The starting design is a 64-residue minibinder that lays two helices and a loop against a largely helical face of CtsR, a transcriptional regulator from Carnobacteriaceae.

Target sequence: MQGKRNISDIIENYLKDFLVNDNHVIIQRNELATLFECVPSQINYVIKTRFTQNRGYIVQSKRGGAGYVRISKLDFCHTHIIDALLSTLSNSLSMNEAVKVISQLHHEQVLTKREMLLIQASFERDMLQSHVDNDDQLRADLLKSQLRQLRYQYNESEE

Starting design: MPKFAGLSEAEFGLLFFAARRLIERNPDSDADAALRALFERLRGDIPEITDEFTDEFIRFVRSQ

A model of the two together, with the target as the first chain:
């Protein structure tokens, strides 16, 4: 590709530079339009065409005259959910609690159906092979390990 | 890995860690029976988990 003569490419690269170091960026359209000496509709065009969900981004905006937009990495949203869960998950987890957590992760699209089934199957008694008083602790430890593995794979995808 | 190509990397990792923990806790062949029973139950939703897959998978996990 010959140089970056397209203003849309320049704006895209500028925003992506923030997302290299941070997992989201908050912009005001008018300020950005002033910086690049373009109209705010050009900023909207870049955001809508270059920062799509299919390309790994979530864009959130609110109605109002301010023109603020948040652009977030999709993988960061999933890693945030996993990190929050790891920080709050008990050292002891009943089968019912585990199923609720995993089902919620599937509902949030952090897990596919097949990933959910694989995790749930690993919690069955013949897979834990423990005395009853240890099942809940082993289940919690296993789930935490599985979540860390998924978290690790997100990091490899970003690199 | 190509020999387990029917599963994504995430799916393989989830299954691998569960199997490894089971084998570490039960180094004898009892873990193999539990894994085979599990894989049979999963096969309805994950048809890539064949008997051949199961044999190769258990062998792979034990070699690690």
């Amino acid at each position: 590709m010959q140089g970056k003569r397209n203003i849309s490419d320049i704006i895209e690269n500028y925003l992506k530079d923030f997302l290299v170091n941070d997992n989201h960026v908050i912009i005001q359209r008018n300020e950005l339009a002033t910086l690049f000496e373009c109209v705010p509709s050009q900023i909207n065009y870049v955001i809508k065409t270059r920062f799509t969900q299919n390309r790994g981004y979530i864009v959130q905006s609110k109605r109002g005259g301010a023109g603020y937009v948040r652009i977030s990495k999709l993988d960061f949203c999933h890693t945030h959910i996993i990190d929050a869960l790891l920080s709050t998950l008990s050292n002891s987890l009943s089968m019912n609690e585990a199923v609720k957590v995993i089902s919620q992760l599937h509902h949030e699209q952090v897990l596919t159906k097949r990933e959910m089934l694989l995790i749930q199957a690993s919690f069955e008694r013949d897979m834990l092979q423990s005395h009853v008083d240890n099942d809940d602790q082993l289940r919690a430890d296993l789930l935490k390990s599985q979540l860390r593995q998924l978290r690790y794979q997100y990091n490899e995808s970003e690199e | 890995m190509p020999k387990f190509a029917g599963l994504s990397e995430a799916e393989f990792g989830l299954l691998f860690f569960a199997a490894r923990r089971l084998i570490e806790r039960n180094p004898d062949s009892d873990a193999d029976a539990a894994l085979r029973a599990l894989f049979e139950r999963l096969r309805g939703d994950i048809p890539e988990i064949t008997d051949e897959f199961t044999d190769e998978f258990i062998r792979f996990v034990r070699s690690q």

The binder's first helix sets L14 among the target's E115, I119, Q146 and L150, while its second runs past the target's L117, A121 and M127. Binder residues E11 and E48 both form salt bridges with the target's R114. All structures here are computed, and every verdict on binding is a prediction drawn from them, with nothing measured. Edits always name binder residues, and each variant is compared with the baseline, the best design up to that point.

The first variant is E9N/I46Y. E9 makes a backbone hydrogen bond to the target's Q153 and lies near the like-charged E156, while I46, in the loop, rests on the target's R114 and L118. The pair is predicted to weaken binding greatly. No reliable pose emerges, so neither edit can be singled out, and the starting design remains the baseline.

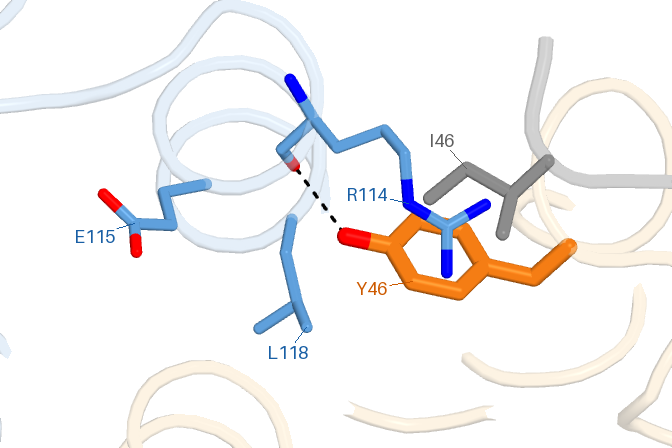
I46Y beside the target's R114, E115 and L118, with the old side chain gray, the new one orange and target residues blue. Only one of the repeated predictions is pictured each time, with dashes for its possible hydrogen bonds; the text goes by what most predictions agree on, which may be fewer bonds.

L42F/D45L alters the second helix, where L42 touches the target's A121 and D45 its L117. The predicted consequence for complex formation is a large loss, and the pair is dropped. The model cannot place this variant with confidence. A phenyl ring may crowd the target helix, but the edits are not tested apart.

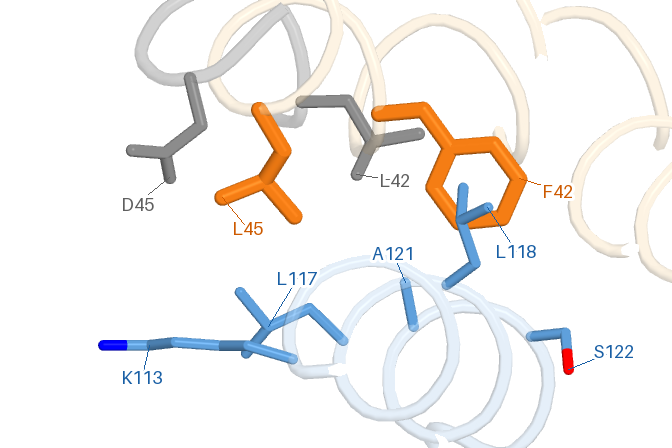
L42F/D45L near the target's L117, L118 and A121.

D45N replaces that same aspartate, lying against the target's L117, with an amide. Following this edit, the target is expected to be bound about as well as by the baseline, which stays. Asparagine keeps the contact, suggesting that the charge here contributes little.

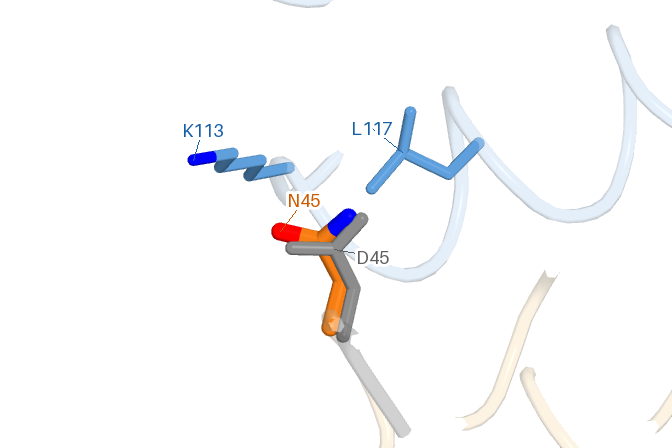
D45N with the target's K113 and L117.

L14P changes the leucine seated among the target's E115, I119, Q146 and L150. It sharply weakens predicted binding, yields no dependable pose and is discarded. Proline lacks a backbone amide hydrogen and has little reach, so it probably both disturbs the helix and vacates the site.

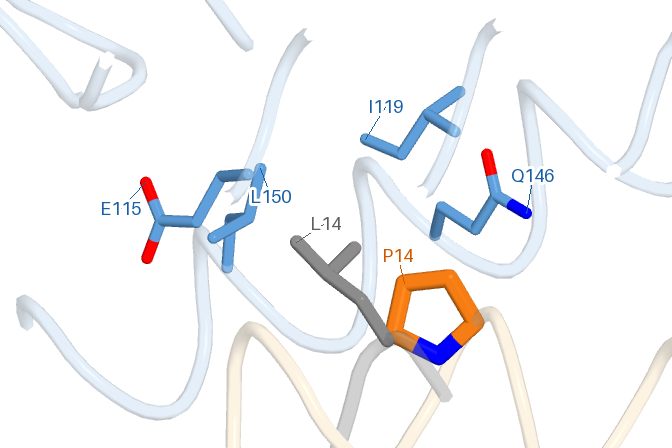
L14P among the target's E115, I119, Q146 and L150.

In L7E/L38F, the loop residue L7 only grazes the target's R114, whereas L38 lies against its A121 and M127. The computed effect on complex formation is a large loss, so the baseline holds. Without a trustworthy pose, the new charge and the added bulk both remain suspects.

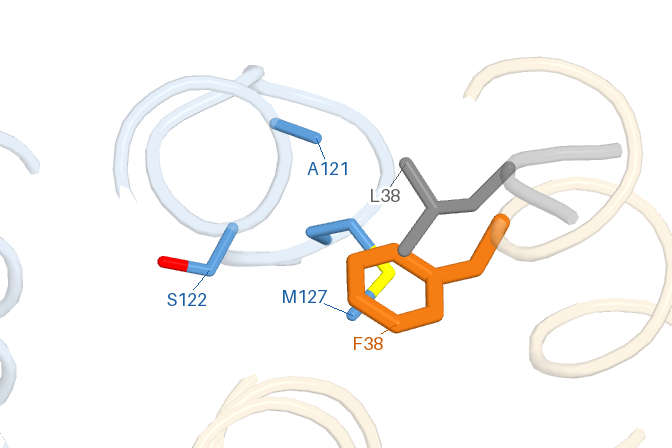
L38F, laid onto the earlier design's pose, with the target's A121, S122 and M127.

E11M exchanges a glutamate that leans on the target's R114 and L118 and pairs with the arginine's charge. After this edit, the target is predicted to be bound far worse than by the baseline, and E11 is retained. The variant finds no convincing placement. Methionine offers similar length without the charge, which suggests that the salt bridge helps anchor the binder.

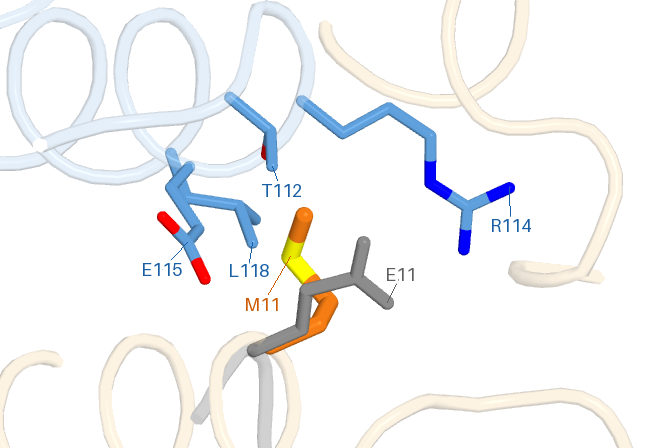
E11M, laid onto the earlier design's pose, near the target's R114, E115 and L118.

A31S/I46F combines an alanine that has no steady target contact with the isoleucine on the target's R114 and L118. The pair strengthens predicted binding and becomes the baseline. S31 just brushes the target's Q129, while F46 keeps the old partners and adds L117. The binder's L42 also reaches the target's L118, and D45 gains a backbone hydrogen bond to R114. Broader nonpolar coverage by the ring is a plausible cause, though it is not isolated. The earlier tyrosine variant also carried E9N, so it does not show that aromatic bulk is unwelcome here.

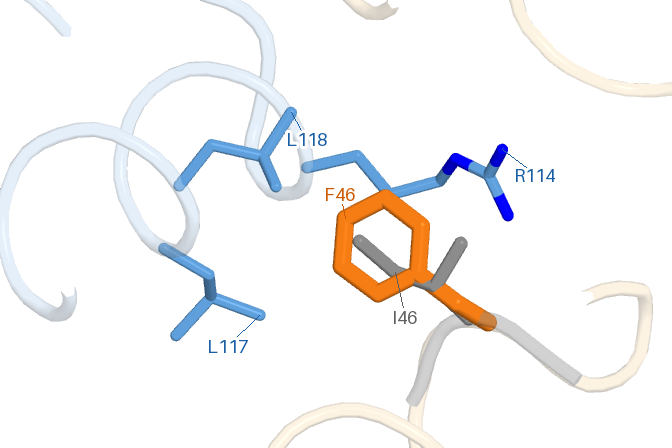
I46F against the target's R114, L117 and L118.

R41H replaces an arginine that forms a salt bridge with the target's D126. For complex formation, the prediction is a loss, and arginine stays. Histidine only skims the target's A121 and E124, and the binder's L14, F17 and N26 each lose a contact. Shorter and mostly uncharged, it seems unable to serve this acidic patch.

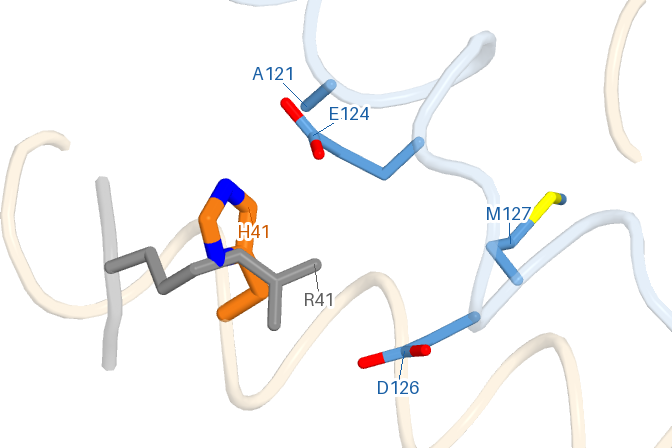
R41H with the target's A121, E124, D126 and M127.

F17A trims a ring that lies on the target's L142, S145 and Q146. With it, the target is expected to be bound better than by the baseline, and the edit is carried forward. Of those partners, alanine keeps only Q146. The binder's L14 gains a backbone hydrogen bond to that glutamine and R41 settles on the target's A121, although some contacts elsewhere lapse. A small side chain may let the helices seat more comfortably.

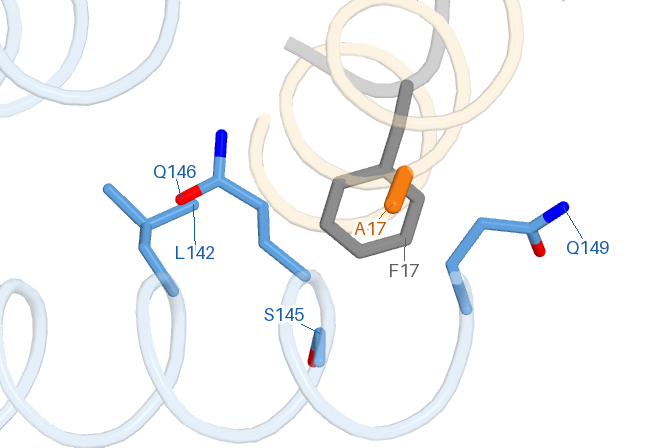
F17A facing the target's L142, S145, Q146 and Q149.

Next comes R21V/A34T/L35I. R21 forms a salt bridge with the target's D141 and touches L142, while A34 and L35 lightly contact its M127. Together the edits strengthen predicted binding, giving a new baseline. V21 rests on D141 and L142, T34 remains marginal, and I35 has no steady contact. The binder's A17 now hydrogen-bonds through the backbone to the target's S145 and touches Q149, and A37 meets M127, while backbone bonds from G6 and L14 are lost. Compact valine may suit a close approach, but the credit belongs to the set.

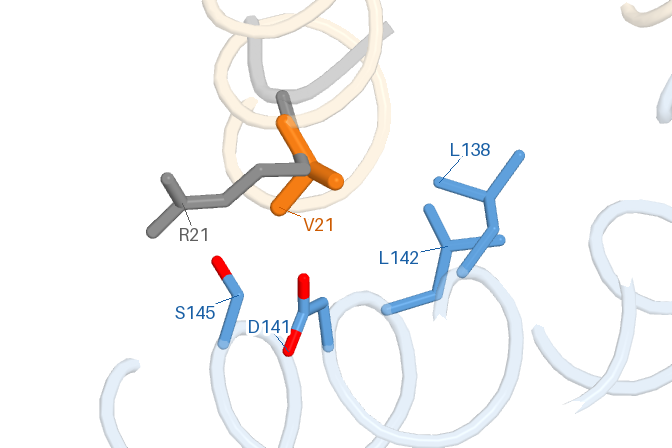
R21V beside the target's L138, D141, L142 and S145.

E9L/A10R/A37D changes the glutamate near the target's Q153 and E156, an alanine grazing its E115, L150 and Q153, and the alanine on its M127. The modelled consequence for complex formation is no real difference, and the set is not adopted. L9 keeps the backbone bond. R10 touches L150, forms a salt bridge with E115, and hydrogen-bonds to the target's Y154 and V110 backbone, while D37 loosens from M127. Exposed polar bonds must compete with water, which may explain the small return, or the edits may offset one another.

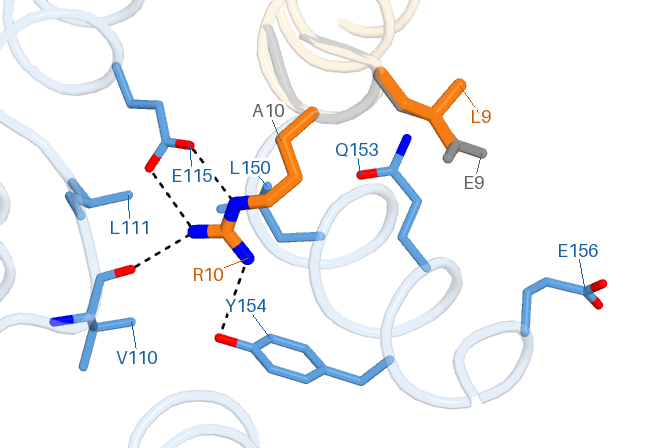
A10R and E9L near the target's V110, E115, L150, Q153, Y154 and E156.

L14F/L38R/E48Y involves the leucine between the target's I119 and L150, the leucine on its A121, S122 and M127, and the glutamate paired with its R114. Following these edits, the target is predicted to be bound far worse than by the baseline, which is kept. No credible pose is available to apportion blame. A charge on a largely nonpolar patch and a forfeited salt bridge are both possible costs.

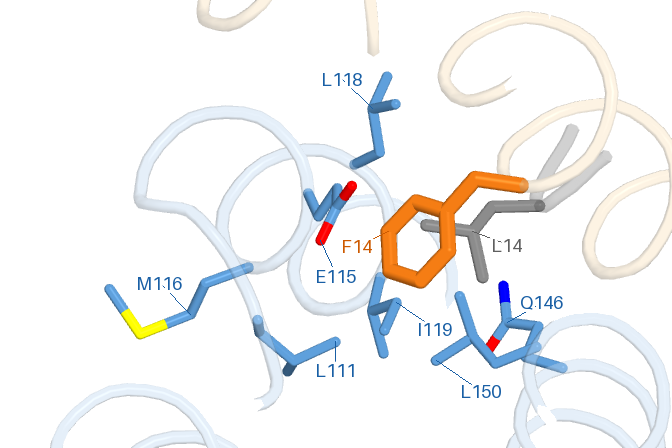
L14F, laid onto the earlier design's pose, among the target's E115, I119, Q146 and L150.

R20Q/L38F joins an arginine without steady target contact to the leucine on the target's A121, S122 and M127. It leaves predicted binding essentially unchanged and is set aside. Q20 makes no steady contact either, and F38 keeps the leucine's partners, though the binder's A37 and R41 lose M127. The ring evidently fits, which casts suspicion on L7E in the earlier pair, although the baseline has since changed.

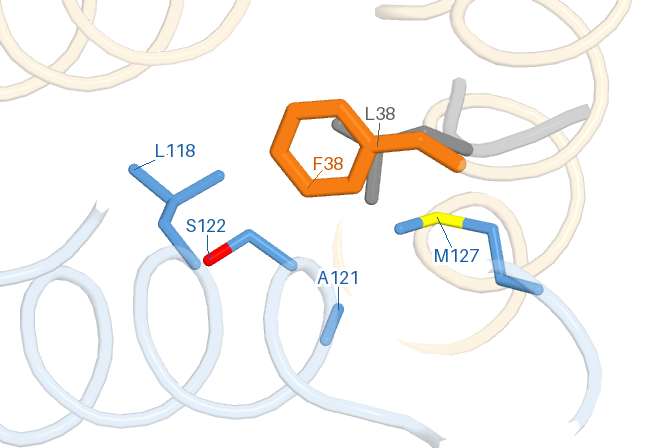
L38F with the target's L118, A121, S122 and M127.

L14K/A37W again edits the leucine among the target's E115, I119, Q146 and L150, along with the alanine on its M127. The expected result for complex formation is a large loss, and neither edit is kept. Yet K14 retains those partners, adding a salt bridge to E115 and a backbone hydrogen bond to Q146, and W37 still touches M127. The binder's R41 leaves the target's D126 and M127 for E124. The contacts alone do not explain the loss; partly burying lysine or making room for tryptophan may be costly.

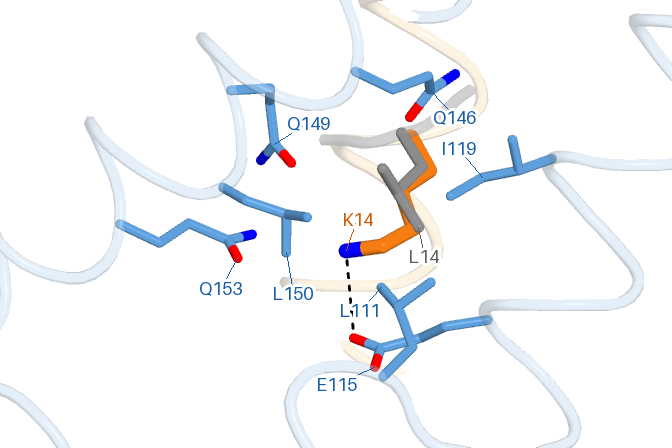
L14K among the target's E115, I119, Q146 and L150.

L38Q/L42N puts amides in place of leucines that cover the target's A121, S122 and M127, and its L118 and A121, respectively. After the exchange, the target is expected to be bound about as well as by the baseline, which stands. Both new side chains make only glancing contact, suggesting that tight nonpolar packing at these positions is dispensable in this design.

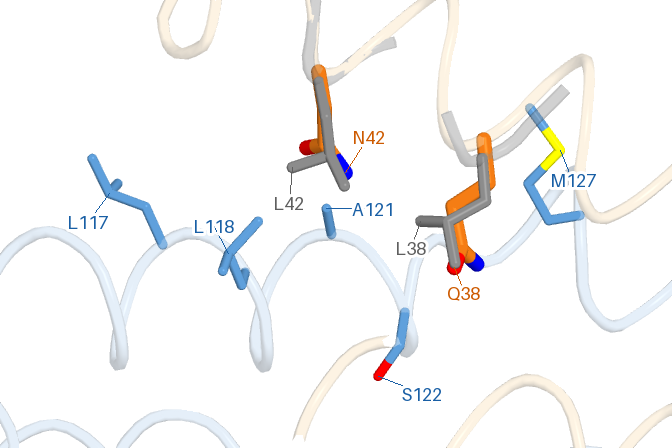
L38Q/L42N along the target's L117, L118, A121, S122 and M127.

G13N/L14Y changes a glycine that skirts the target's Q149 and Q153, and the leucine on its E115, I119, Q146 and L150. The pair leaves predicted binding about the same and is not carried forward. N13 meets Q149. Y14 keeps the old partners, adds Q149, and hydrogen-bonds to Q153 and, through the backbone, to Q146, while the binder's E9 and A17 lose their backbone bonds. Gains and losses may cancel. Since tyrosine fits here, ring size alone is an unlikely explanation for the variant containing L14F.

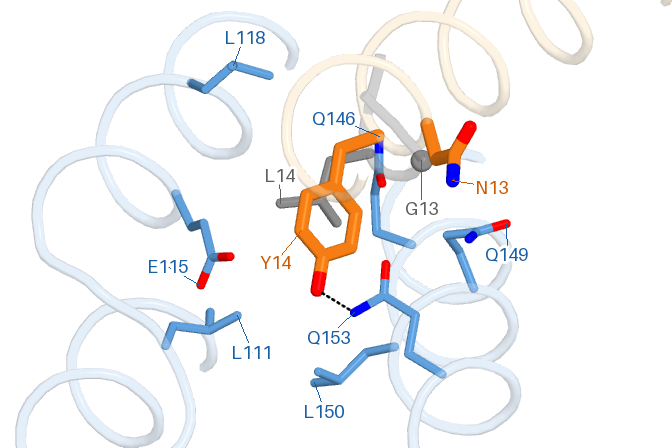
G13N/L14Y near the target's E115, Q146, Q149, L150 and Q153.

The best design overall carries F17A/R21V/A31S/A34T/L35I/I46F. Its modelled interface is confident, and it is predicted to bind far better than the start.

Final design: MPKFAGLSEAEFGLLFAAARVLIERNPDSDSDATIRALFERLRGDFPEITDEFTDEFIRFVRSQ

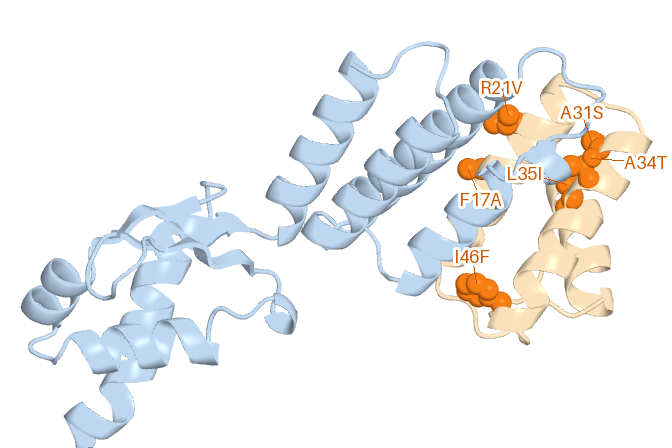
The final complex, with the target pale blue, the binder pale orange and side chains that differ from the start as orange spheres.

The predictions favor a binder that meets the target's charges at either side of a nonpolar patch: glutamate at position 11 against R114, accompanied by E48, and a long, positive arginine at 41 against D126. Position 14 suits leucine beside the target's I119 and L150, with tyrosine tolerated alongside G13N. Position 17 favors alanine over phenylalanine against the target helix bearing S145 and Q146. Phenylalanine at 46, over the target's L117 and L118, and compact valine at 21, on its L142, belong to favored combinations, though neither is tested alone. Positions 38, 42 and 45 accept amides without predicted gain. The edits to avoid are proline at 14, loss of the charge at 11 and histidine at 41, while lysine at 14 and tryptophan at 37 are disfavored together. Additional salt bridges or hydrogen bonds do not by themselves improve predicted binding.